Designing a nanobody against a phage gp6-like head-tail connector protein

An alanine, small enough to leave its backbone within a binder's reach, lies at the heart of this site on a phage gp6-like head-tail connector protein from Lactobacillaceae. Every structure and binding effect here is a model's prediction, and none is an experimental finding.

The target sequence is: MAESLITDEMVAEFKAHMHITHSREDPYLRGLLETSAAAVMAITNDKALTDKRVVELVYQRARYAYNDQLEWFDANFQSMLMNLAIENYEGVPDQDNE

The starting nanobody is: QVKLQQSGGGLVQPGGSLRLSCAASESISGINTMGWYRQAPGNQRELVATIADSGLELYADSVKGRFTISRDNAKNTVYLQMNNLEPGDTAVYYCNLNLVDVRTGQDEYWGQGTQVTVSS

Predicted starting complex, target first:
């Protein structure tokens, strides 16, 4: 099976950001991160999840989802999402890194 | 394998309108973004507008207020309504579909391109 781009380290980092110290929700938190990563990557056309700005947006989206506030994410981060999406297409389109 | 078939485009006078369409060969499900990009001779391809499966619409500053992106999921089709066209809008317009799965990465699909020419 293909391995997820969401690593155990990312789950741990997200938990630290959220001040979560137990492991009872880890499968749920991983799911939030996976869904959030896919959504942000699809919008920004980031291909590798290595840009720290993209990773921060993934954590923010997952935090909004965790707090039942997901409907506010797009509006609150629209400018950052747009800037990253434009940056990826201002140069030569590049699919080689995937 | 998804294929994107574009239609619309052509020659139009300044101030005119065109509607571009892009139909996918099969249903699009999962997390995705569809969009329109354009390339004029001698320039790099640039983002025009995108629409995510969440409904988020993004527009380049040069087209805000004149262009509207929309999608019809029942027809697997994305549209770009272009109003008040200017000579600077002259370009080949490309449809894009970006499907993302964090386990397999991104699958990108591009349409064949449609010429839009805005000239007196």
């Amino acid at each position: 099976m293909a391995e997820s781009l969401i690593t155990d380290e990312m789950v741990a980092e997200f938990k630290a950001h959220m001040h979560i110290t137990h492991s009872r929700e880890d499968p749920y938190l991983r799911g939030l991160l996976e869904t959030s990563a896919a959504a942000v990557m699809a919008i920004t056309n980031d291909k590798a999840l290595t840009d720290k700005r993209v990773v921060e947006l993934v954590y923010q989206r997952a935090r909004y989802a965790y707090n039942d506030q997901l409907e506010w994410f797009d509006a609150n981060f629209q400018s950052m999402l747009m800037n990253l999406a434009i940056e990826n297409y201002e140069g030569v389109p590049d699919q080689d890194n995937e | 394998q998804v294929k994107l078939q574009q239609s619309g485009g052509g020659l139009v006078q300044p101030g005119g309108s065109l509607r571009l369409s892009c139909a996918a060969s099969e249903s699009i499900s999962g997390i995705n973004t569809m969009g329109w990009y354009r390339q004029a001779p001698g320039n790099q391809r640039e983002l025009v507008a995108t629409i995510a499966d969440s409904g988020l619409e993004l527009y380049a500053d040069s087209v805000k207020g004149r262009f509207t992106i929309s999608r019809d999921n029942a027809k697997n089709t994305v549209y770009l309504q272009m109003n008040n066209l200017e000579p600077g809008d002259t370009a080949v317009y490309y449809c894009n579909l970006n499907l993302v799965d964090v386990r397999t990465g991104q699958d990108e699909y591009w349409g064949q391109g449609t010429q839009v020419t805005v000239s007196s």

That alanine is target A42, on a helix facing the binder's CDR1 and CDR3 loops. Numbering is sequential along each chain rather than by an antibody scheme. Each step alters the incumbent, the best design so far, and every substitution is in the binder.

In CDR1, T33 rests on target A42 and hydrogen-bonds to its backbone. What happens with T33W?

Result: The predicted effect is strongly negative, and no reliable pose emerges. Tryptophan lacks the hydroxyl and is probably too large to fit against the helix.

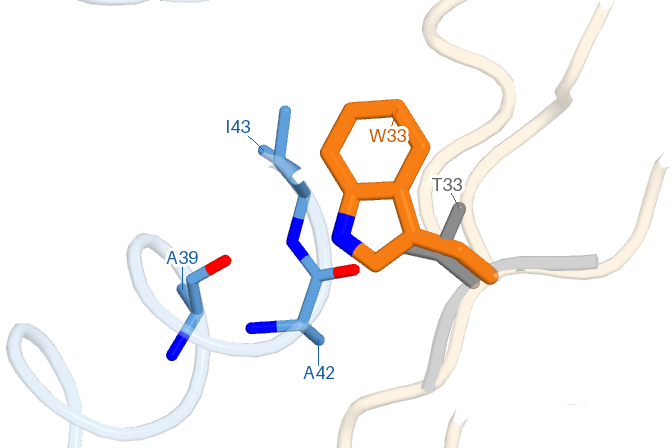
T33W overlaid on the earlier pose near target A39, A42 and I43, with the old side chain gray, the new one orange and target residues blue. Dashes in these pictures mark polar contacts in a single prediction; the discussion ignores those that don't recur across predictions.

CDR2 residue A52 touches target I43. How does the larger side chain of A52V fare?

Result: It is expected to hurt badly. Valine still meets I43, as T33 now does, but binder I31 loses target T35. The added branching may shift the neighboring loop.

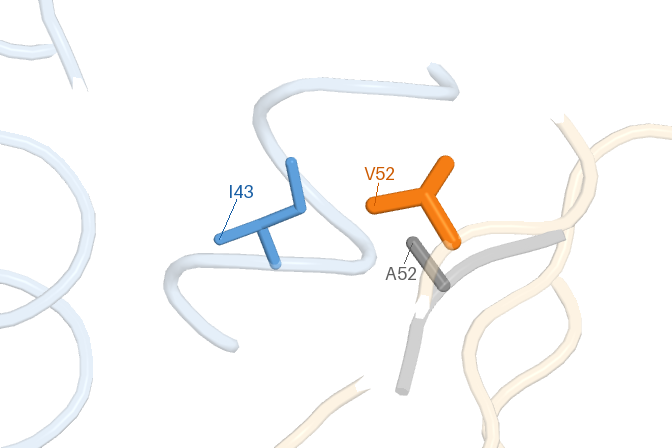
A52V beside target I43.

Also in CDR2, L56 lies against target D74 and Q78. What does L56Y do?

Result: The variant is far inferior by the score. Tyrosine keeps those partners, but binder A52 loses target I43 and binder L58 loses Q78, suggesting that it displaces its neighbors.

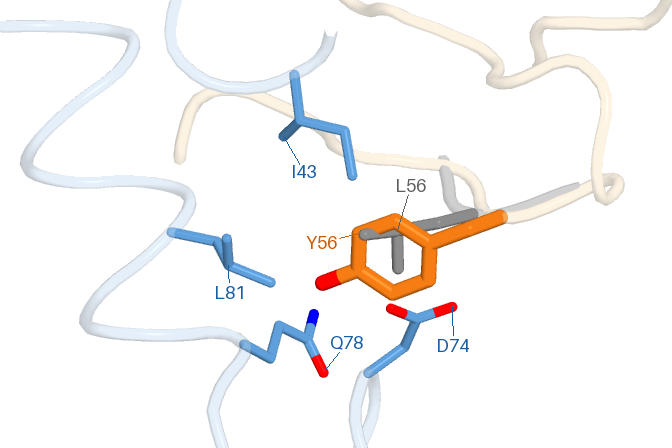
L56Y with target I43, D74, Q78 and L81.

In CDR3, D107 has no lasting target contact, while E108 hydrogen-bonds to target N45 and forms a salt bridge with K47. What follows from D107S with E108Y?

Result: The pair is predicted to improve binding and joins the incumbent. S107 remains uninvolved, while Y108 bonds to the N45 backbone and leans on K47. Binder Y37 gains a hydrogen bond to N45, and binder N98 settles on A42. Better packing or less negative charge near an acidic target could explain this, but neither substitution is isolated.

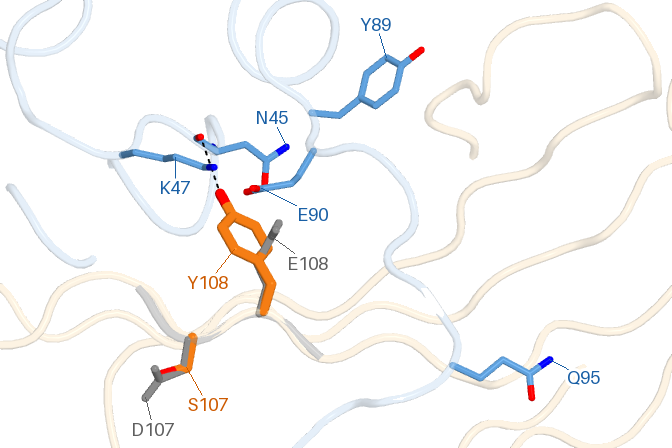
D107S and E108Y with target N45, K47, Y89, E90 and Q95.

S54 in CDR2 hydrogen-bonds to target D74. How does the nonpolar S54F compare?

Result: It is predicted to be deleterious. The ring reaches target A39 and I43, while binder A52 loses I43. Contacts gained here and elsewhere apparently do not repay the lost bond and disturbed packing.

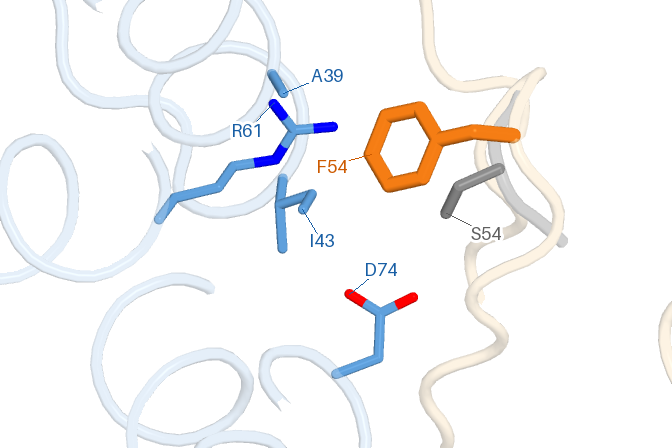
S54F among target A39, I43, R61 and D74.

L56 still meets target D74 and Q78, and Y108 meets N45 and K47. What comes of combining L56F and Y108L?

Result: Together they are expected to hurt. F56 adds target L81, but L108 only grazes N45, and the bond from binder S54 to D74 disappears. Either substitution could be responsible.

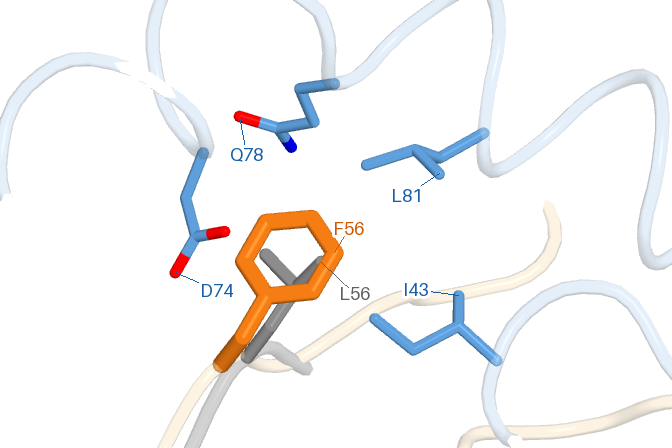
L56F with target I43, D74, Q78 and L81.

CDR3 residue R103 lies along target A2 and S4 and forms a salt bridge with E34. What is the effect of R103F?

Result: It is predicted to be neutral, and the incumbent stays. Phenylalanine touches the same residues, so packing may compensate for the missing charge.

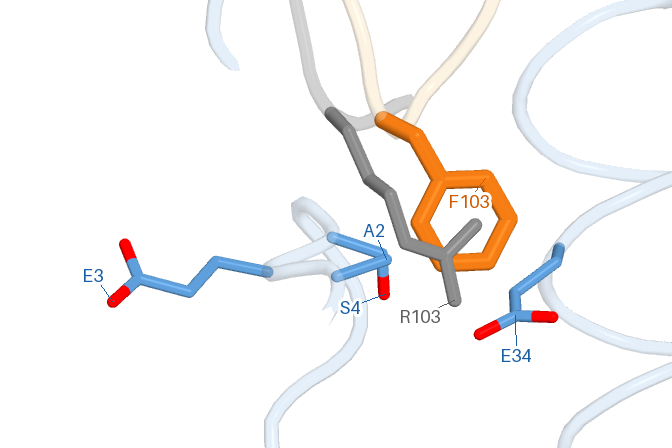
R103F near target A2, E3, S4 and E34.

V100 in CDR3 nestles among target A38, M41 and A42. What if V100I accompanies R103G, which removes the side chain facing A2, S4 and E34?

Result: The combination is predicted to impair binding. I100 keeps its partners, G103 merely brushes target E3, and binder V102 loses A38 and its backbone bond to target L5. Extra bulk or a floppier loop could be the cause.

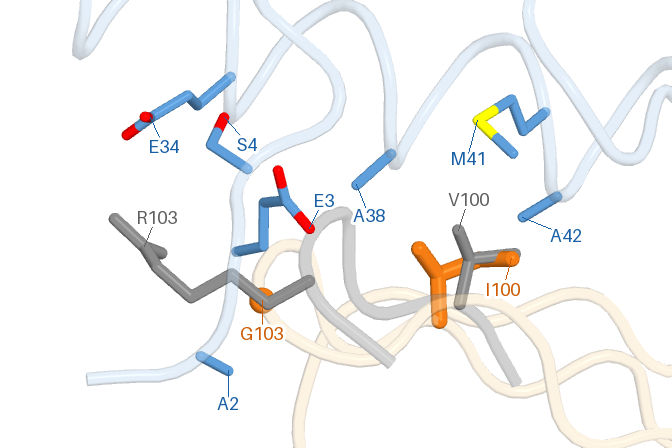
V100I and R103G with target A2, E3, S4, E34, A38, M41 and A42.

CDR1 residue I31 covers target T35, A38 and A39, beside V100's patch of A38, M41 and A42. How do I31R and V100L fare together?

Result: The predicted effect is sharply negative, leaving no trustworthy pose. A long charged side chain may suit this largely nonpolar surface poorly, though the leucine could also be at fault.

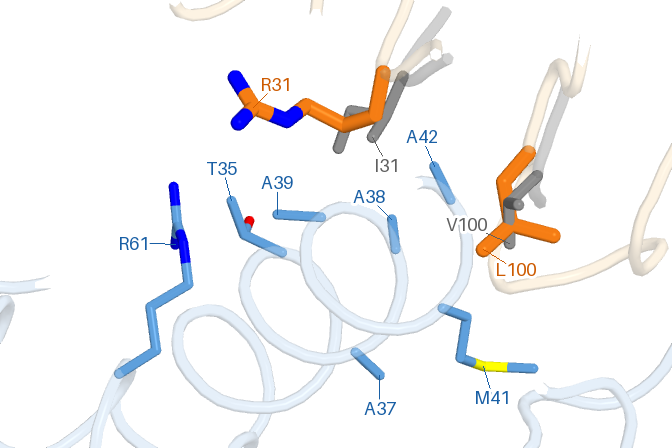
I31R and V100L with target T35, A37, A38, A39, M41, A42 and R61.

T33I keeps threonine's branching but removes the hydroxyl at the contact with target A42 and its backbone. What does that do?

Result: It is expected to hurt severely, and the model cannot place the binder with confidence. Together with the tryptophan, this suggests a need for small size, the hydrogen bond, or both.

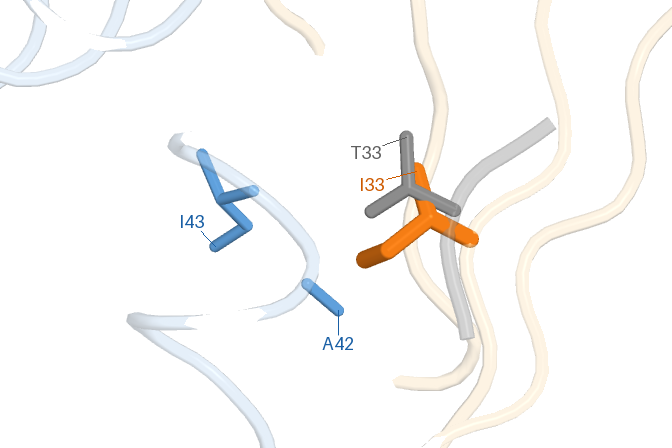
T33I beside target A42 and I43.

Q106 in CDR3 bonds to the backbones of target M41 and D46 and touches M41 and K47. What follows from shortening it with Q106N?

Result: The variant is superior by the score and becomes the incumbent. N106 retains only the D46 bond, but binder Y108 now reaches target V92 and P93, and framework R45 forms a salt bridge with D94. The shorter side chain may let the target's C-terminal tail settle closer.

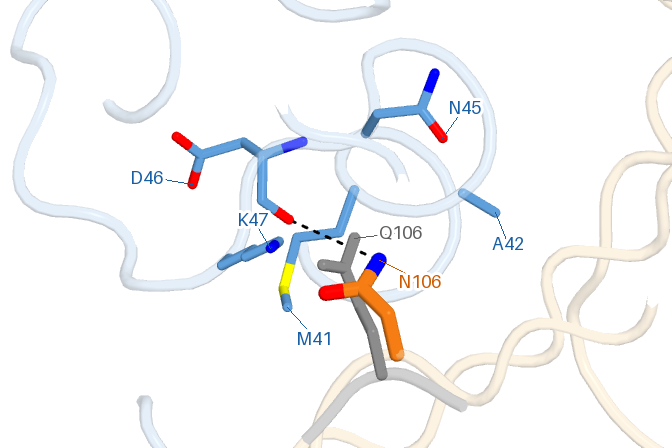
Q106N with target M41, A42, N45, D46 and K47.

Y108 now hydrogen-bonds to target N45 and rests on V92 and P93. What happens with Y108V?

Result: The predicted effect is negligible, so tyrosine stays. Valine hardly reaches target K47, and binder W110 loses contacts with the tail. Gains elsewhere, including binder R45 against target Y89, may balance this.

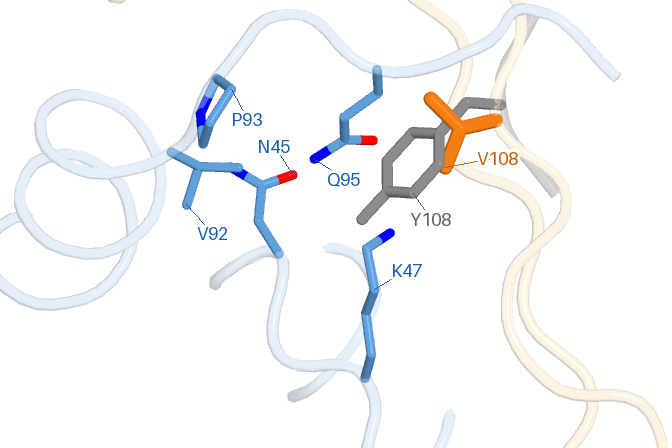
Y108V near target N45, K47, V92, P93 and Q95.

Against target A38, M41 and A42, how does trimming V100 with V100A compare?

Result: By the score it is about level, and valine is retained. Alanine reaches the same residues, suggesting that a methyl group suffices.

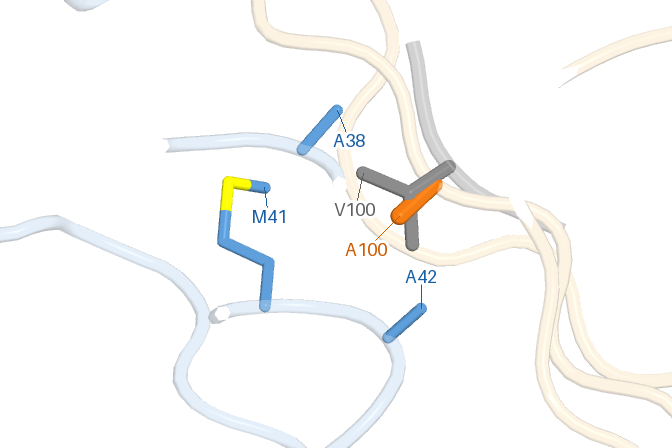
V100A against target A38, M41 and A42.

What about enlarging V100 with V100F, on that same patch of target A38, M41 and A42?

Result: This is predicted to be highly deleterious. F100 keeps only A38, binder T33 loses its packing on A42, and binder V102 loses target E34 and the bond to L5. The ring probably pries the loop off the helix.

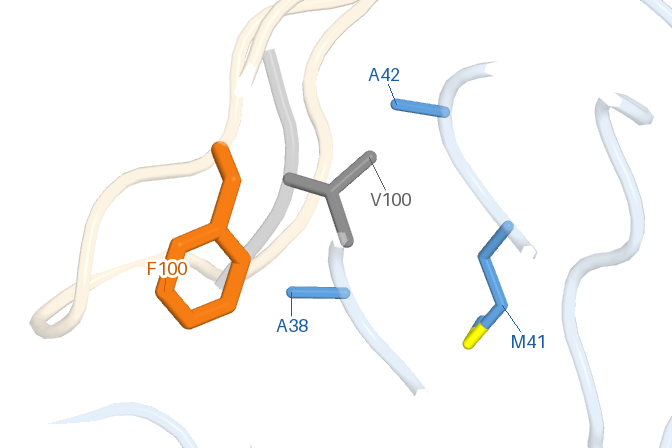
V100F against target A38, M41 and A42.

L58 in CDR2 touches target M82, and T33 still bonds to A42. What does T33I do alongside L58Y?

Result: The variant is far inferior by the score and has no dependable pose. T33I alone behaved similarly, so little can be learned about the tyrosine.

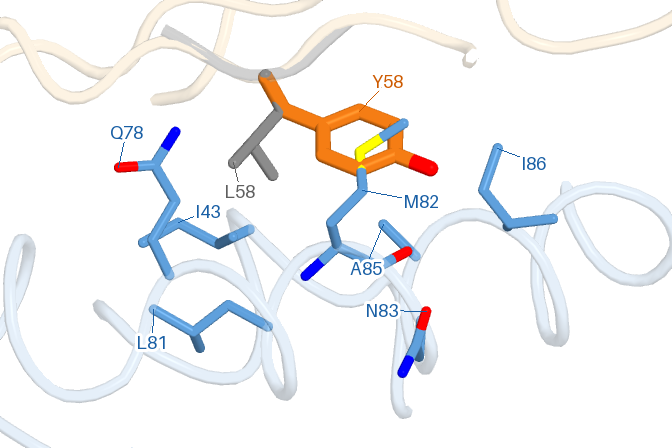
L58Y overlaid on the earlier pose near target I43, Q78, L81, M82, N83, A85 and I86.

Y109 in CDR3 makes no persistent contact with the target. What does Y109K do?

Result: It is predicted to be beneficial and enters the incumbent. Lysine lies against target D96 and forms a salt bridge with E98, while binder R45 trades its D94 salt bridge for a backbone bond. Positive charge plausibly suits this acidic tail.

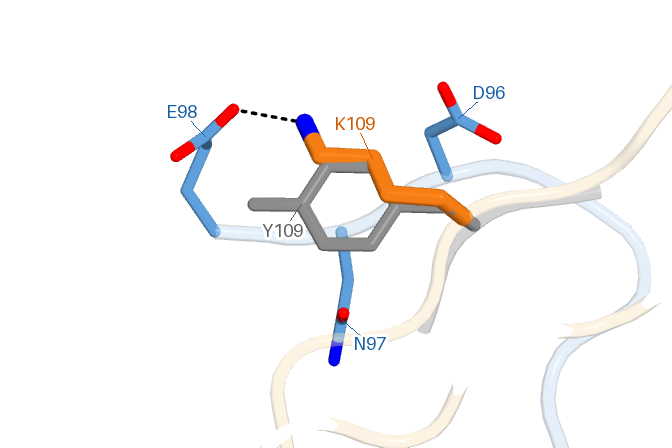
Y109K beside target D96, N97 and E98.

The best design overall carries Q106N, D107S, E108Y and Y109K. It is far superior to the start by the score, with a confidently modelled interface.

Its sequence is: QVKLQQSGGGLVQPGGSLRLSCAASESISGINTMGWYRQAPGNQRELVATIADSGLELYADSVKGRFTISRDNAKNTVYLQMNNLEPGDTAVYYCNLNLVDVRTGNSYKWGQGTQVTVSS

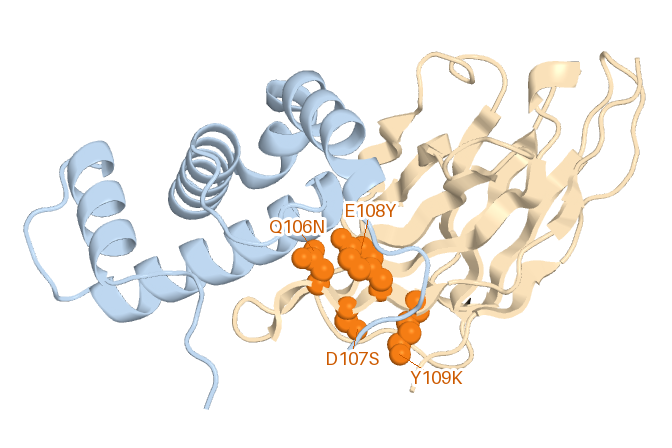
The final complex, with the target pale blue, the binder pale orange and side chains that differ from the start as orange spheres.

Against the target's helices, the predictions favor compact binder side chains: threonine at 33 bonding to A42, alanine at 52 against I43, valine or alanine at 100, serine at 54 for D74, and leucine at 56. Binder I31, N98 and V102 also carry the interface, though none is varied alone. Position 103 accepts arginine or phenylalanine.

Toward the target's loops and acidic tail, they favor asparagine at 106, serine at 107 paired with tyrosine or valine at 108, and lysine at 109. They argue against enlarging 33 or 52 and against aromatic rings at 54, 56 or 100, where the fit appears to leave little room.